Mutating a minibinder against a cyanobacterial ribonuclease P protein

The target was the ribonuclease P protein component from an unclassified member of the Cyanobacteriota.

Target sequence: MALPRFVRLKNRRLFKQVLQSGHALVSCPYYRLLAIKRPVSIDSAATAAPVQWGCIVSKKVSKRAPVRNRIKRQLRHVFRPYLVDSVTLNEYQALVCIARQAMADADSPPTADQLAWPLKRAVARLQDKTGPK

Starting binder, the first baseline: QPSSEERRERMREMKREFAEYLVEEYGYSEEEAQDIVDDMAENAPDMMDDGSEEELFEMFAAMFKALQ

Computed backbone of the complex, before any changes:
Amino acid sequence: MALPRFVRLKNRRLFKQVLQSGHALVSCPYYRLLAIKRPVSIDSAATAAPVQWGCIVSKKVSKRAPVRNRIKRQLRHVFRPYLVDSVTLNEYQALVCIARQAMADADSPPTADQLAWPLKRAVARLQDKTGPK
Amino acid sequence: QPSSEERRERMREMKREFAEYLVEEYGYSEEEAQDIVDDMAENAPDMMDDGSEEELFEMFAAMFKALQ
Repeated sequence: MALPRFVRLKNRRLFKQVLQSGHALVSCPYYRLLAIKRPVSIDSAATAAPVQWGCIVSKKVSKRAPVRNRIKRQLRHVFRPYLVDSVTLNEYQALVCIARQAMADADSPPTADQLAWPLKRAVARLQDKTGPK
Repeated sequence: QPSSEERRERMREMKREFAEYLVEEYGYSEEEAQDIVDDMAENAPDMMDDGSEEELFEMFAAMFKALQ
């Protein structure tokens, strides 16, 4: 379930930009997804640097490193189809996923579907932006 | 060109500087400030660009705000 290296957000300046200037594409009990759009370019023959994705799992979510690492794997698994197997998020230059405390709830651990549903809804809204509305 | 050791030293110095900032500006204990900074460093991008010390500090500040 590891993400390929080409979608991993590694640039500190871009990471900072997402945190400072990104908008919340998803906000749900399990995570918040911040996103920045690519610079506008009409002549994008040099298009399509891959969208870059990173995540933050703070000690506020869990003080136990194995739990934080499991949460990172869960989030990578959920996002992989949208980053690697699809172009649905390619209007964005970078995304940062911030885990929230519900991710570490031992009594009600989230299912993959519960994690994926808010993202699926957000993507559907992007695909409808040019629709009748 | 900074070596790998120089980059690690710059990171250690920045962590110390940001921890001092948290103590002075937000009133954390030294132990709490160190825990916060260590948490942020663990979640920071693991590949380096050639960002300045100011950009590294600003990245930590952005992370701190985002995690509040």

All structures, and every judgment of whether a mutation helped or hurt binding, came from computation rather than measurement.

The first design mutated the binder at Asn43→Thr + Asp49→Lys + Glu58→Tyr + Ala62→Gln. Asn43 had touched target Ile56 and hydrogen-bonded to the Val57 backbone, Asp49 and Glu58 had formed salt bridges with target Arg12 and Lys16, and Ala62 had met target Gln20. Scored against the target, the variant showed a large loss in predicted affinity and was discarded. It could not be placed reliably. Removing acids and adding a lysine probably suited this basic surface poorly, though no single mutation could be blamed.

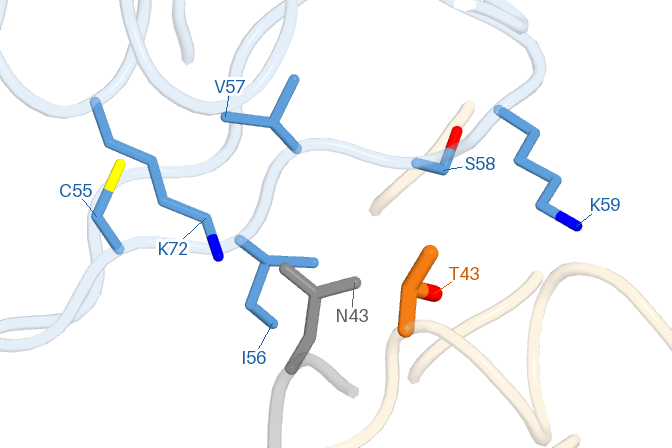
Asn43→Thr near target Ile56, Val57 and Ser58, with the old side chain gray, the new one orange and target residues blue. Dashes in these pictures mark polar contacts in a single prediction; some don't hold up in repeat predictions, and the text doesn't count them.

Glu42→Leu + Ala62→Val replaced the binder's salt bridge partner for target Arg68 and the small residue beside target Gln20. For this variant, predicted affinity fell relative to the baseline, which was retained. Val62 reached target Lys16, Leu19 and Gln20, but Leu42 only grazed Lys59, Arg68 and Lys72. The extra packing may not have repaid the loss of an acid among these positive charges.

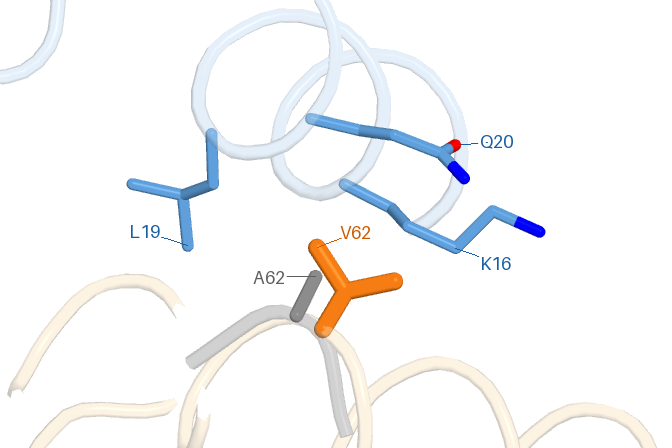
Ala62→Val beside target Lys16, Leu19 and Gln20.

Next came Asp39→Thr + Met47→Tyr + Gly51→Asn. Asp39 had hydrogen-bonded to target Ser58 and the Lys59 backbone, Met47 had rested on target Lys10, and Gly51 had skimmed target Arg12. The modelled interaction was essentially undisturbed, so the baseline stood. Thr39 kept the backbone bond but not the bond to Ser58, while Tyr47 and Asn51 made the same contacts as their predecessors. New salt bridges from binder Glu31 and Asp35 to target Lys63 may have offset the losses, which included binder Leu67's backbone bond to target Lys60.

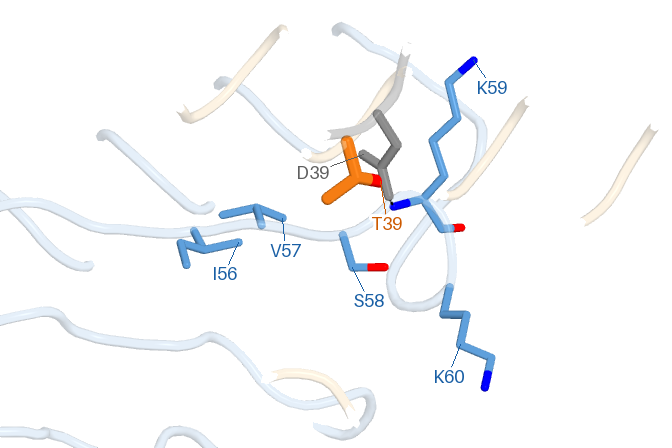
Asp39→Thr beside target Ser58 and Lys59.

Met47→His + Gly51→Ala + Met59→Leu + Met63→Ile revisited the loop positions near target Lys10 and Arg12 and changed two methionines in the binder's third helix. Met59 had lain against target Arg12, Phe15 and Lys16, and Met63 against Phe15 and Leu19. The variant was a keeper, predicted to bind better, and became the baseline. His47 stayed on target Lys10, Ala51 settled against Arg12, Leu59 met Arg12 and Lys16, and Ile63 held Phe15 and Leu19. Binder Ala62 also reached target Leu19. Less flexible side chains might have fitted more snugly, but the credit belonged to the group.

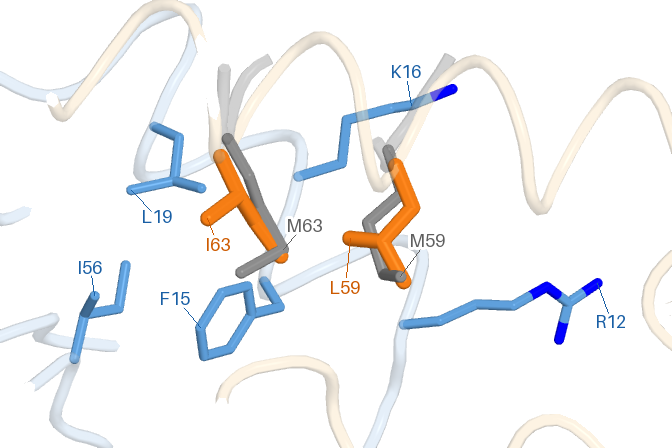
Met59→Leu and Met63→Ile facing target Arg12, Phe15, Lys16 and Leu19.

In Glu17→Ala + Met48→Gln, the first binder residue had no lasting target contact and the second had leaned on target Arg12. After these mutations, predicted affinity was higher, and both entered the baseline. Neither new residue engaged the target consistently, so the contacts did not explain the gain. Alanine may have steadied the first helix, or glutamine may have suited an exposed loop.

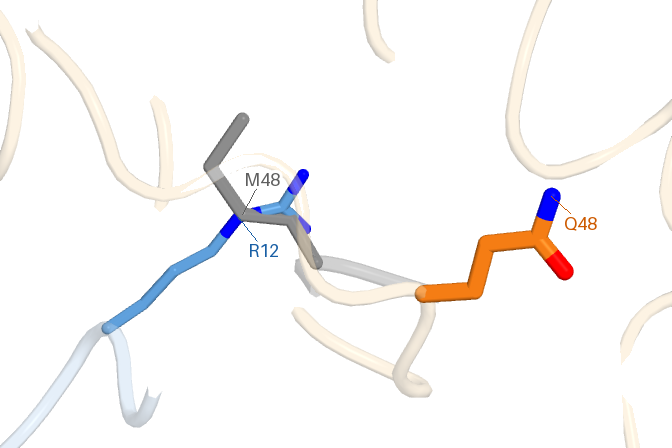
Met48→Gln near target Arg12.

Glu42→Lys + Ile63→His altered the binder acid that now bridged target Arg68 and Lys72, along with the hydrophobic residue on target Phe15 and Leu19. Scoring predicted a large loss in affinity, and the design was rejected. No dependable binding geometry emerged. Lys42 would have faced like charges and His63 would have brought polarity to a nonpolar patch, and either could have been damaging.

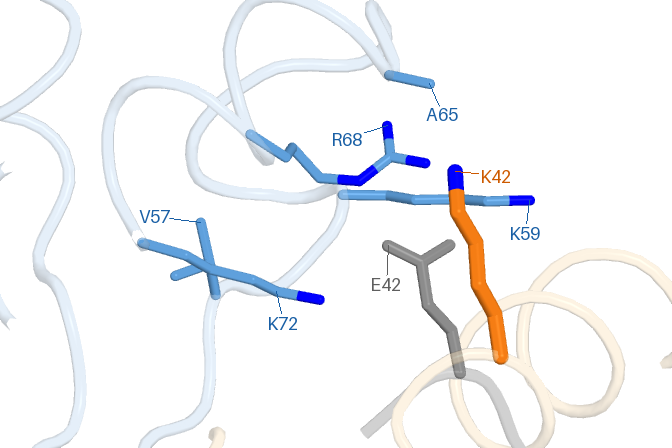
Glu42→Lys, overlaid on the baseline pose, near target Lys59, Arg68 and Lys72.

Glu55→Asp + Glu58→Gln changed the binder's salt bridge partners for target Arg13 and Lys16, respectively. Predicted affinity stayed level with the baseline, and neither mutation was adopted. Asp55 still paired with target Arg13, whereas Gln58 only brushed Lys16 and Gln20. The bridge to Lys16 thus appeared dispensable, as solvent-exposed ion pairs often are.

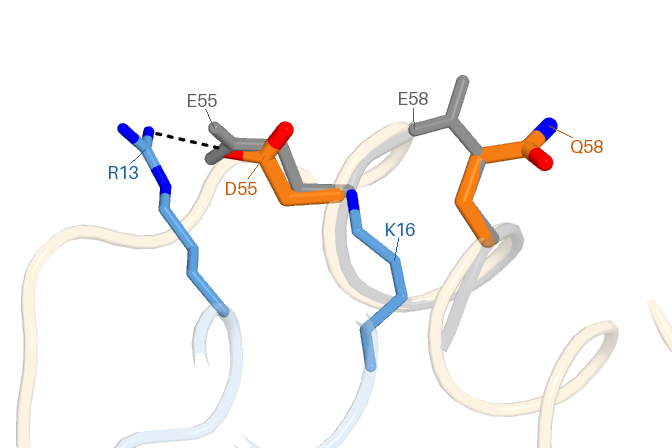
Glu55→Asp and Glu58→Gln with target Arg13 and Lys16.

The next design was Asp49→Glu + Leu56→Lys + Ala62→Leu + Ala66→Gln. Binder Asp49 had paired with target Arg12, and Leu56 had rested against it. Ala62 had touched target Leu19 and Gln20, while Ala66 had sat loosely near Leu19, Arg32 and Ile98. Due to these mutations, the modelled interaction was undermined, and they were set aside. Leu62 added contact with target Lys16, and Gln66 hydrogen-bonded to Arg32 and the Leu19 backbone. However, Glu49 lost the salt bridge and Lys56 put a positive charge beside target Arg12, which plausibly outweighed those additions.

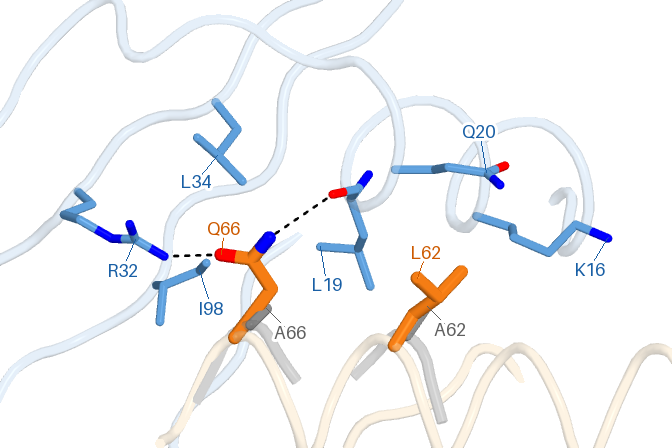
Ala62→Leu and Ala66→Gln among target Lys16, Leu19, Gln20, Arg32 and Ile98.

Asn43→Val + Ala51→Asp replaced the binder residue that touched target Ile56 and bonded to the Val57 backbone, plus an alanine now only loosely against target Arg12. The variant was dropped, being predicted to bind worse. Asp51 gained salt bridges to target Arg12 and Arg13. Val43 still touched Ile56, but its side chain could not hydrogen-bond. Binder Asp35 also lost its bridge to target Lys59, and binder Leu67 left target Ile56. The asparagine's bond may have positioned the binder in a way that added charge could not replace.

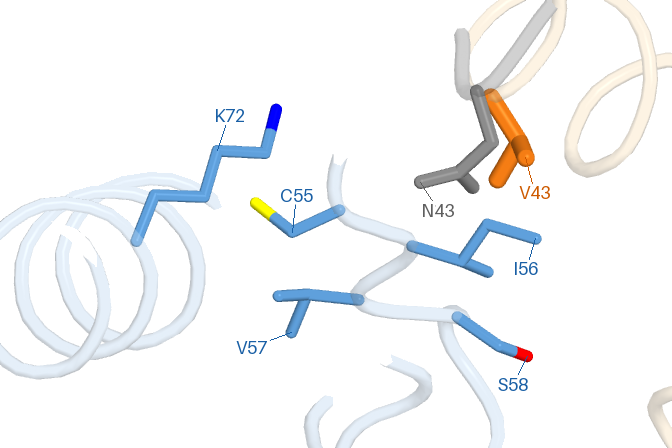
Asn43→Val beside target Ile56, Val57 and Ser58.

Asp38→Glu + Leu56→Val lengthened a binder acid at the edge of target Lys59 and shortened the leucine on target Arg12. Afterward, predicted affinity was about the same, and the baseline was unchanged. Glu38 formed a salt bridge with target Lys59, Val56 kept the Arg12 contact, and binder Ile63 reached target Ile56. An additional exposed ion pair seemed to bring little.

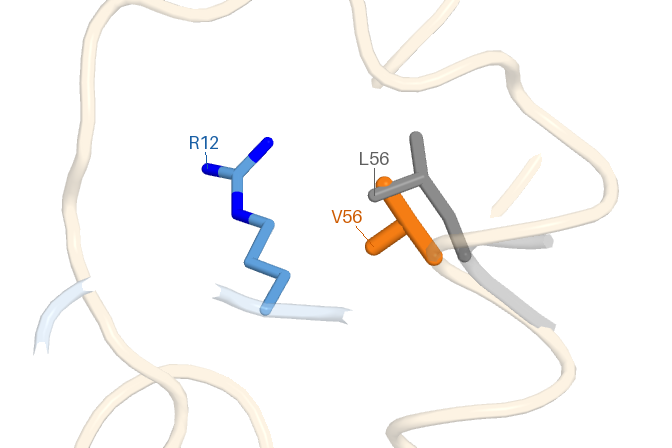
Leu56→Val next to target Arg12.

Asp50→Asn + Ala62→Val + Ile63→Asp + Ala66→Leu followed. Binder Asp50 had grazed target Arg13, Ala62 had met Leu19 and Gln20, Ile63 had covered Phe15 and Leu19, and Ala66 had made only light contact around Leu19. Against the target, this variant suffered a large loss in computed affinity and was not kept. Its placement was uncertain. Asp63 was the likeliest culprit, because burying a charge against hydrophobic residues is costly, but the other mutations could have contributed.

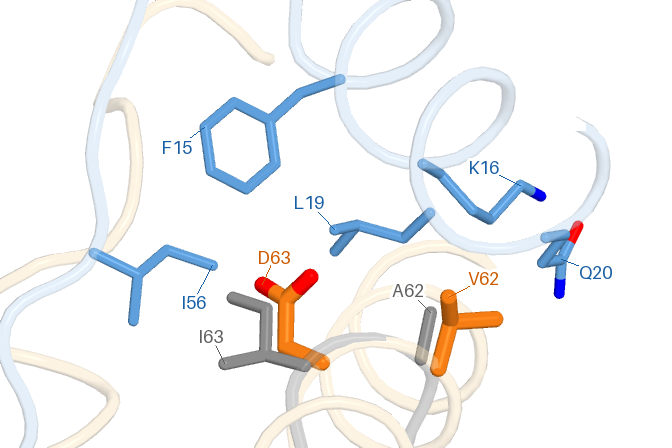
Ala62→Val and Ile63→Asp, overlaid on the baseline pose, near target Phe15, Lys16, Leu19 and Gln20.

Pro45→Ala + Ile63→Met restored the binder's original residue opposite target Phe15 and Leu19 and removed a proline that had touched target Lys10, Arg12 and Phe15, with a backbone bond to Arg12. Relative to the baseline, predicted affinity held level, so the pair was not taken forward. Met63 kept the isoleucine's contacts. Ala45 disengaged, but binder His47 took up target Arg12 and Phe15 and bonded to the Lys10 backbone. This may have compensated for the proline and for the lost contacts of binder Asp35 and Leu56.

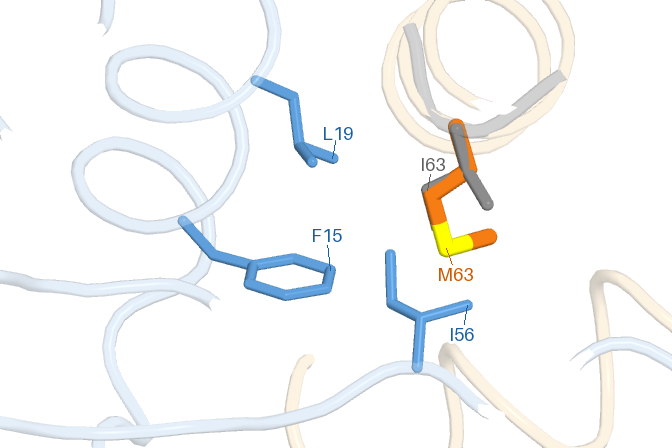
Ile63→Met facing target Phe15, Leu19 and Ile56.

Ala19→Val + Ile63→Met combined the same reversion with a mutation in the binder's first helix, where Ala19 had no regular target contact. The predicted interaction was undisturbed, and the baseline remained. Val19 stayed clear of the target, and Met63 again covered target Phe15 and Leu19. Position 63 apparently accepted either hydrophobic residue, suggesting that isoleucine had not been the main source of the earlier gain.

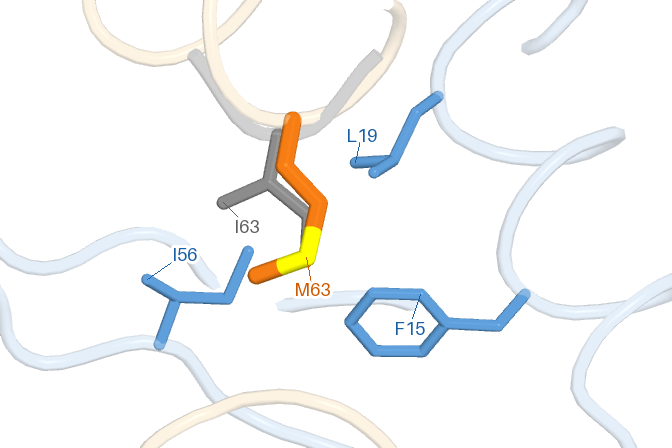
Ile63→Met against target Phe15 and Leu19, with Ile56 also drawn.

Glu5→Ala + Pro45→Arg + Asp50→Gly changed a binder residue away from the interface, the proline on target Lys10, Arg12 and Phe15, and the acid skirting target Arg13. This variant was kept as the new baseline, with better predicted binding. Ala5 and Arg45 had no persistent target contacts, and Gly50 only skimmed Arg12. Binder His47 again bonded to the target Lys10 backbone and met Arg12 and Phe15, while binder Asp35, Asp49 and Glu55 lost their bridges to target Lys59, Arg12 and Arg13. The same histidine contacts had brought no gain alongside Ala45, so they were an incomplete explanation. Glycine may have let the loop settle more comfortably.

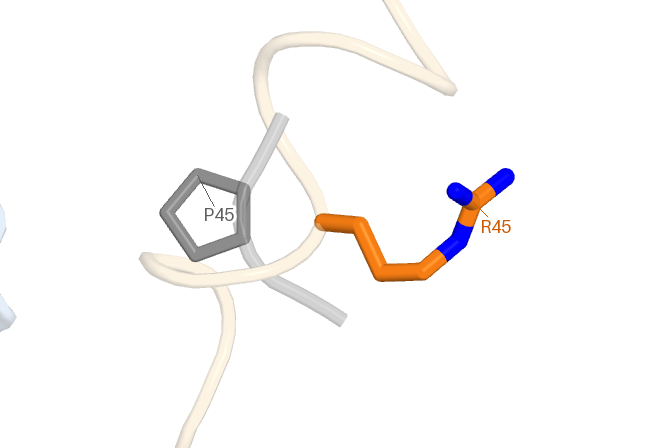
Pro45→Arg, with the old binder overlaid on the new pose and no target residue close enough to draw.

Gln1→His + Lys15→Met + Phe18→Leu involved only binder residues without sustained target contact. After these mutations, predicted affinity was much lower, and they were discarded. The replacements also stayed off the target. Binder Ile63 lost target Ile56, but new salt bridges and packing appeared elsewhere, so the contacts hardly accounted for the fall. Shrinking Phe18 might have disturbed the binder's own core.

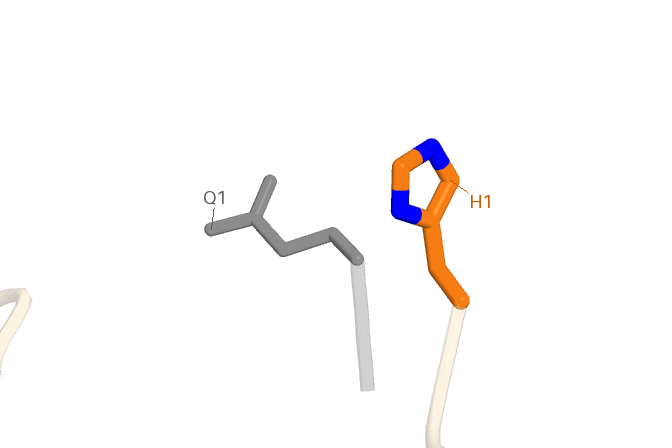
Gln1→His, with the old binder overlaid on the new pose and no target residue within drawing range.

Gly50→Arg + Glu58→Gln + Leu59→Lys altered the binder glycine near target Arg12, the acid paired with target Lys16, and the leucine on target Arg12 and Phe15. The computed result was a large loss in affinity, leaving the baseline in place. No trustworthy pose was found. Gln58 had been tolerated before, so suspicion fell on the new positive charges near target Arg12, especially Lys59 at a hydrophobic contact.

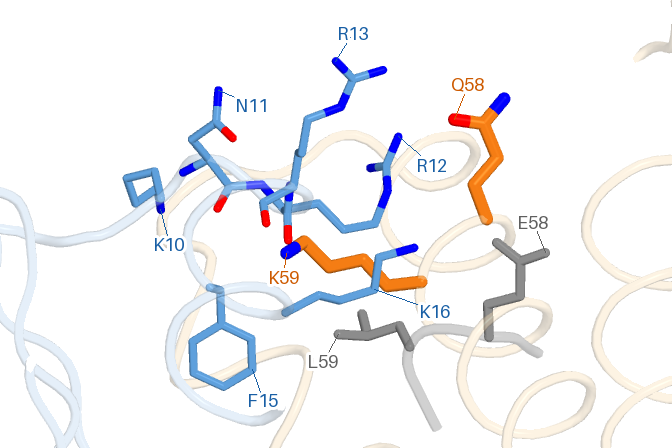
Leu59→Lys and Glu58→Gln, overlaid on the baseline pose, near target Arg12, Phe15 and Lys16.

Leu59→Met + Leu67→Met exchanged the binder leucine on target Arg12 and Phe15 and the one on target Ile56 and Ser58. For this variant, predicted affinity fell far below the baseline, and it was rejected. Both methionines kept the same partners, and binder Ala62 gained target Leu19, so the contacts offered no explanation. Leucine's branched, less flexible shape may have mattered at one or both sites.

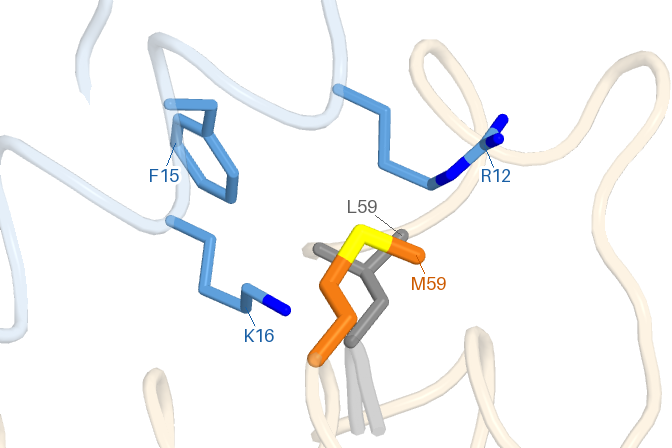
Leu59→Met beside target Arg12, Phe15 and Lys16.

The best design overall therefore carried Glu5→Ala + Glu17→Ala + Pro45→Arg + Met47→His + Met48→Gln + Asp50→Gly + Gly51→Ala + Met59→Leu + Met63→Ile. It was predicted to bind far better than the starting binder, with a confidently modelled interface.

Final sequence: QPSSAERRERMREMKRAFAEYLVEEYGYSEEEAQDIVDDMAENARDHQDGASEEELFELFAAIFKALQ

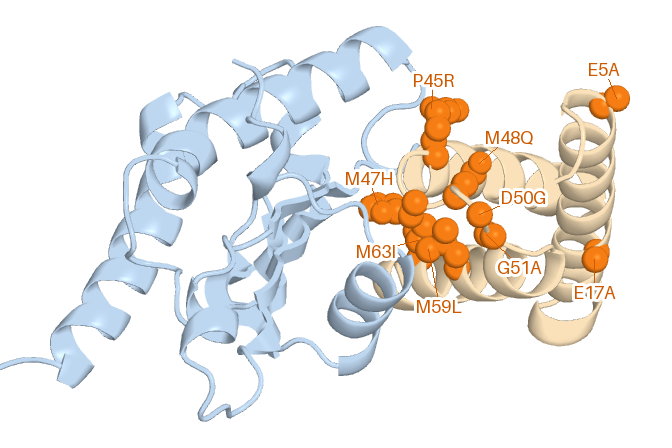
The final complex, with the target pale blue, the binder pale orange and side chains that differ from the start as orange spheres.

For this target, the predictions favored a hydrophobic face on the binder's third helix, laid across target Phe15, Leu19 and Ile56. That meant leucine at binder positions 59 and 67 and isoleucine or methionine at 63. Alanine sufficed at 62 and 66, where larger residues appeared only in designs that fared worse. On the second helix, the favored residues were Asn43, bonding to the target Val57 backbone, and Glu42, pairing with target Arg68 and Lys72. Binder Asp39 bonded to target Ser58 and Lys59, though a design with threonine there held level. Around target Arg12, the best model used binder His47, the Asp49 backbone, Ala51 and Glu55, with His47 also reaching target Lys10 and Phe15.

The predictions disfavored designs with positive charges facing target Arg12 or Arg68, polar or charged residues at binder positions 59 and 63, or no asparagine at 43, although each of these changes came in combination with others. Extra salt bridges were not reliably rewarded, and mutations away from the interface were not always harmless, so the predictions also favored leaving likely core residues such as binder Phe18 intact.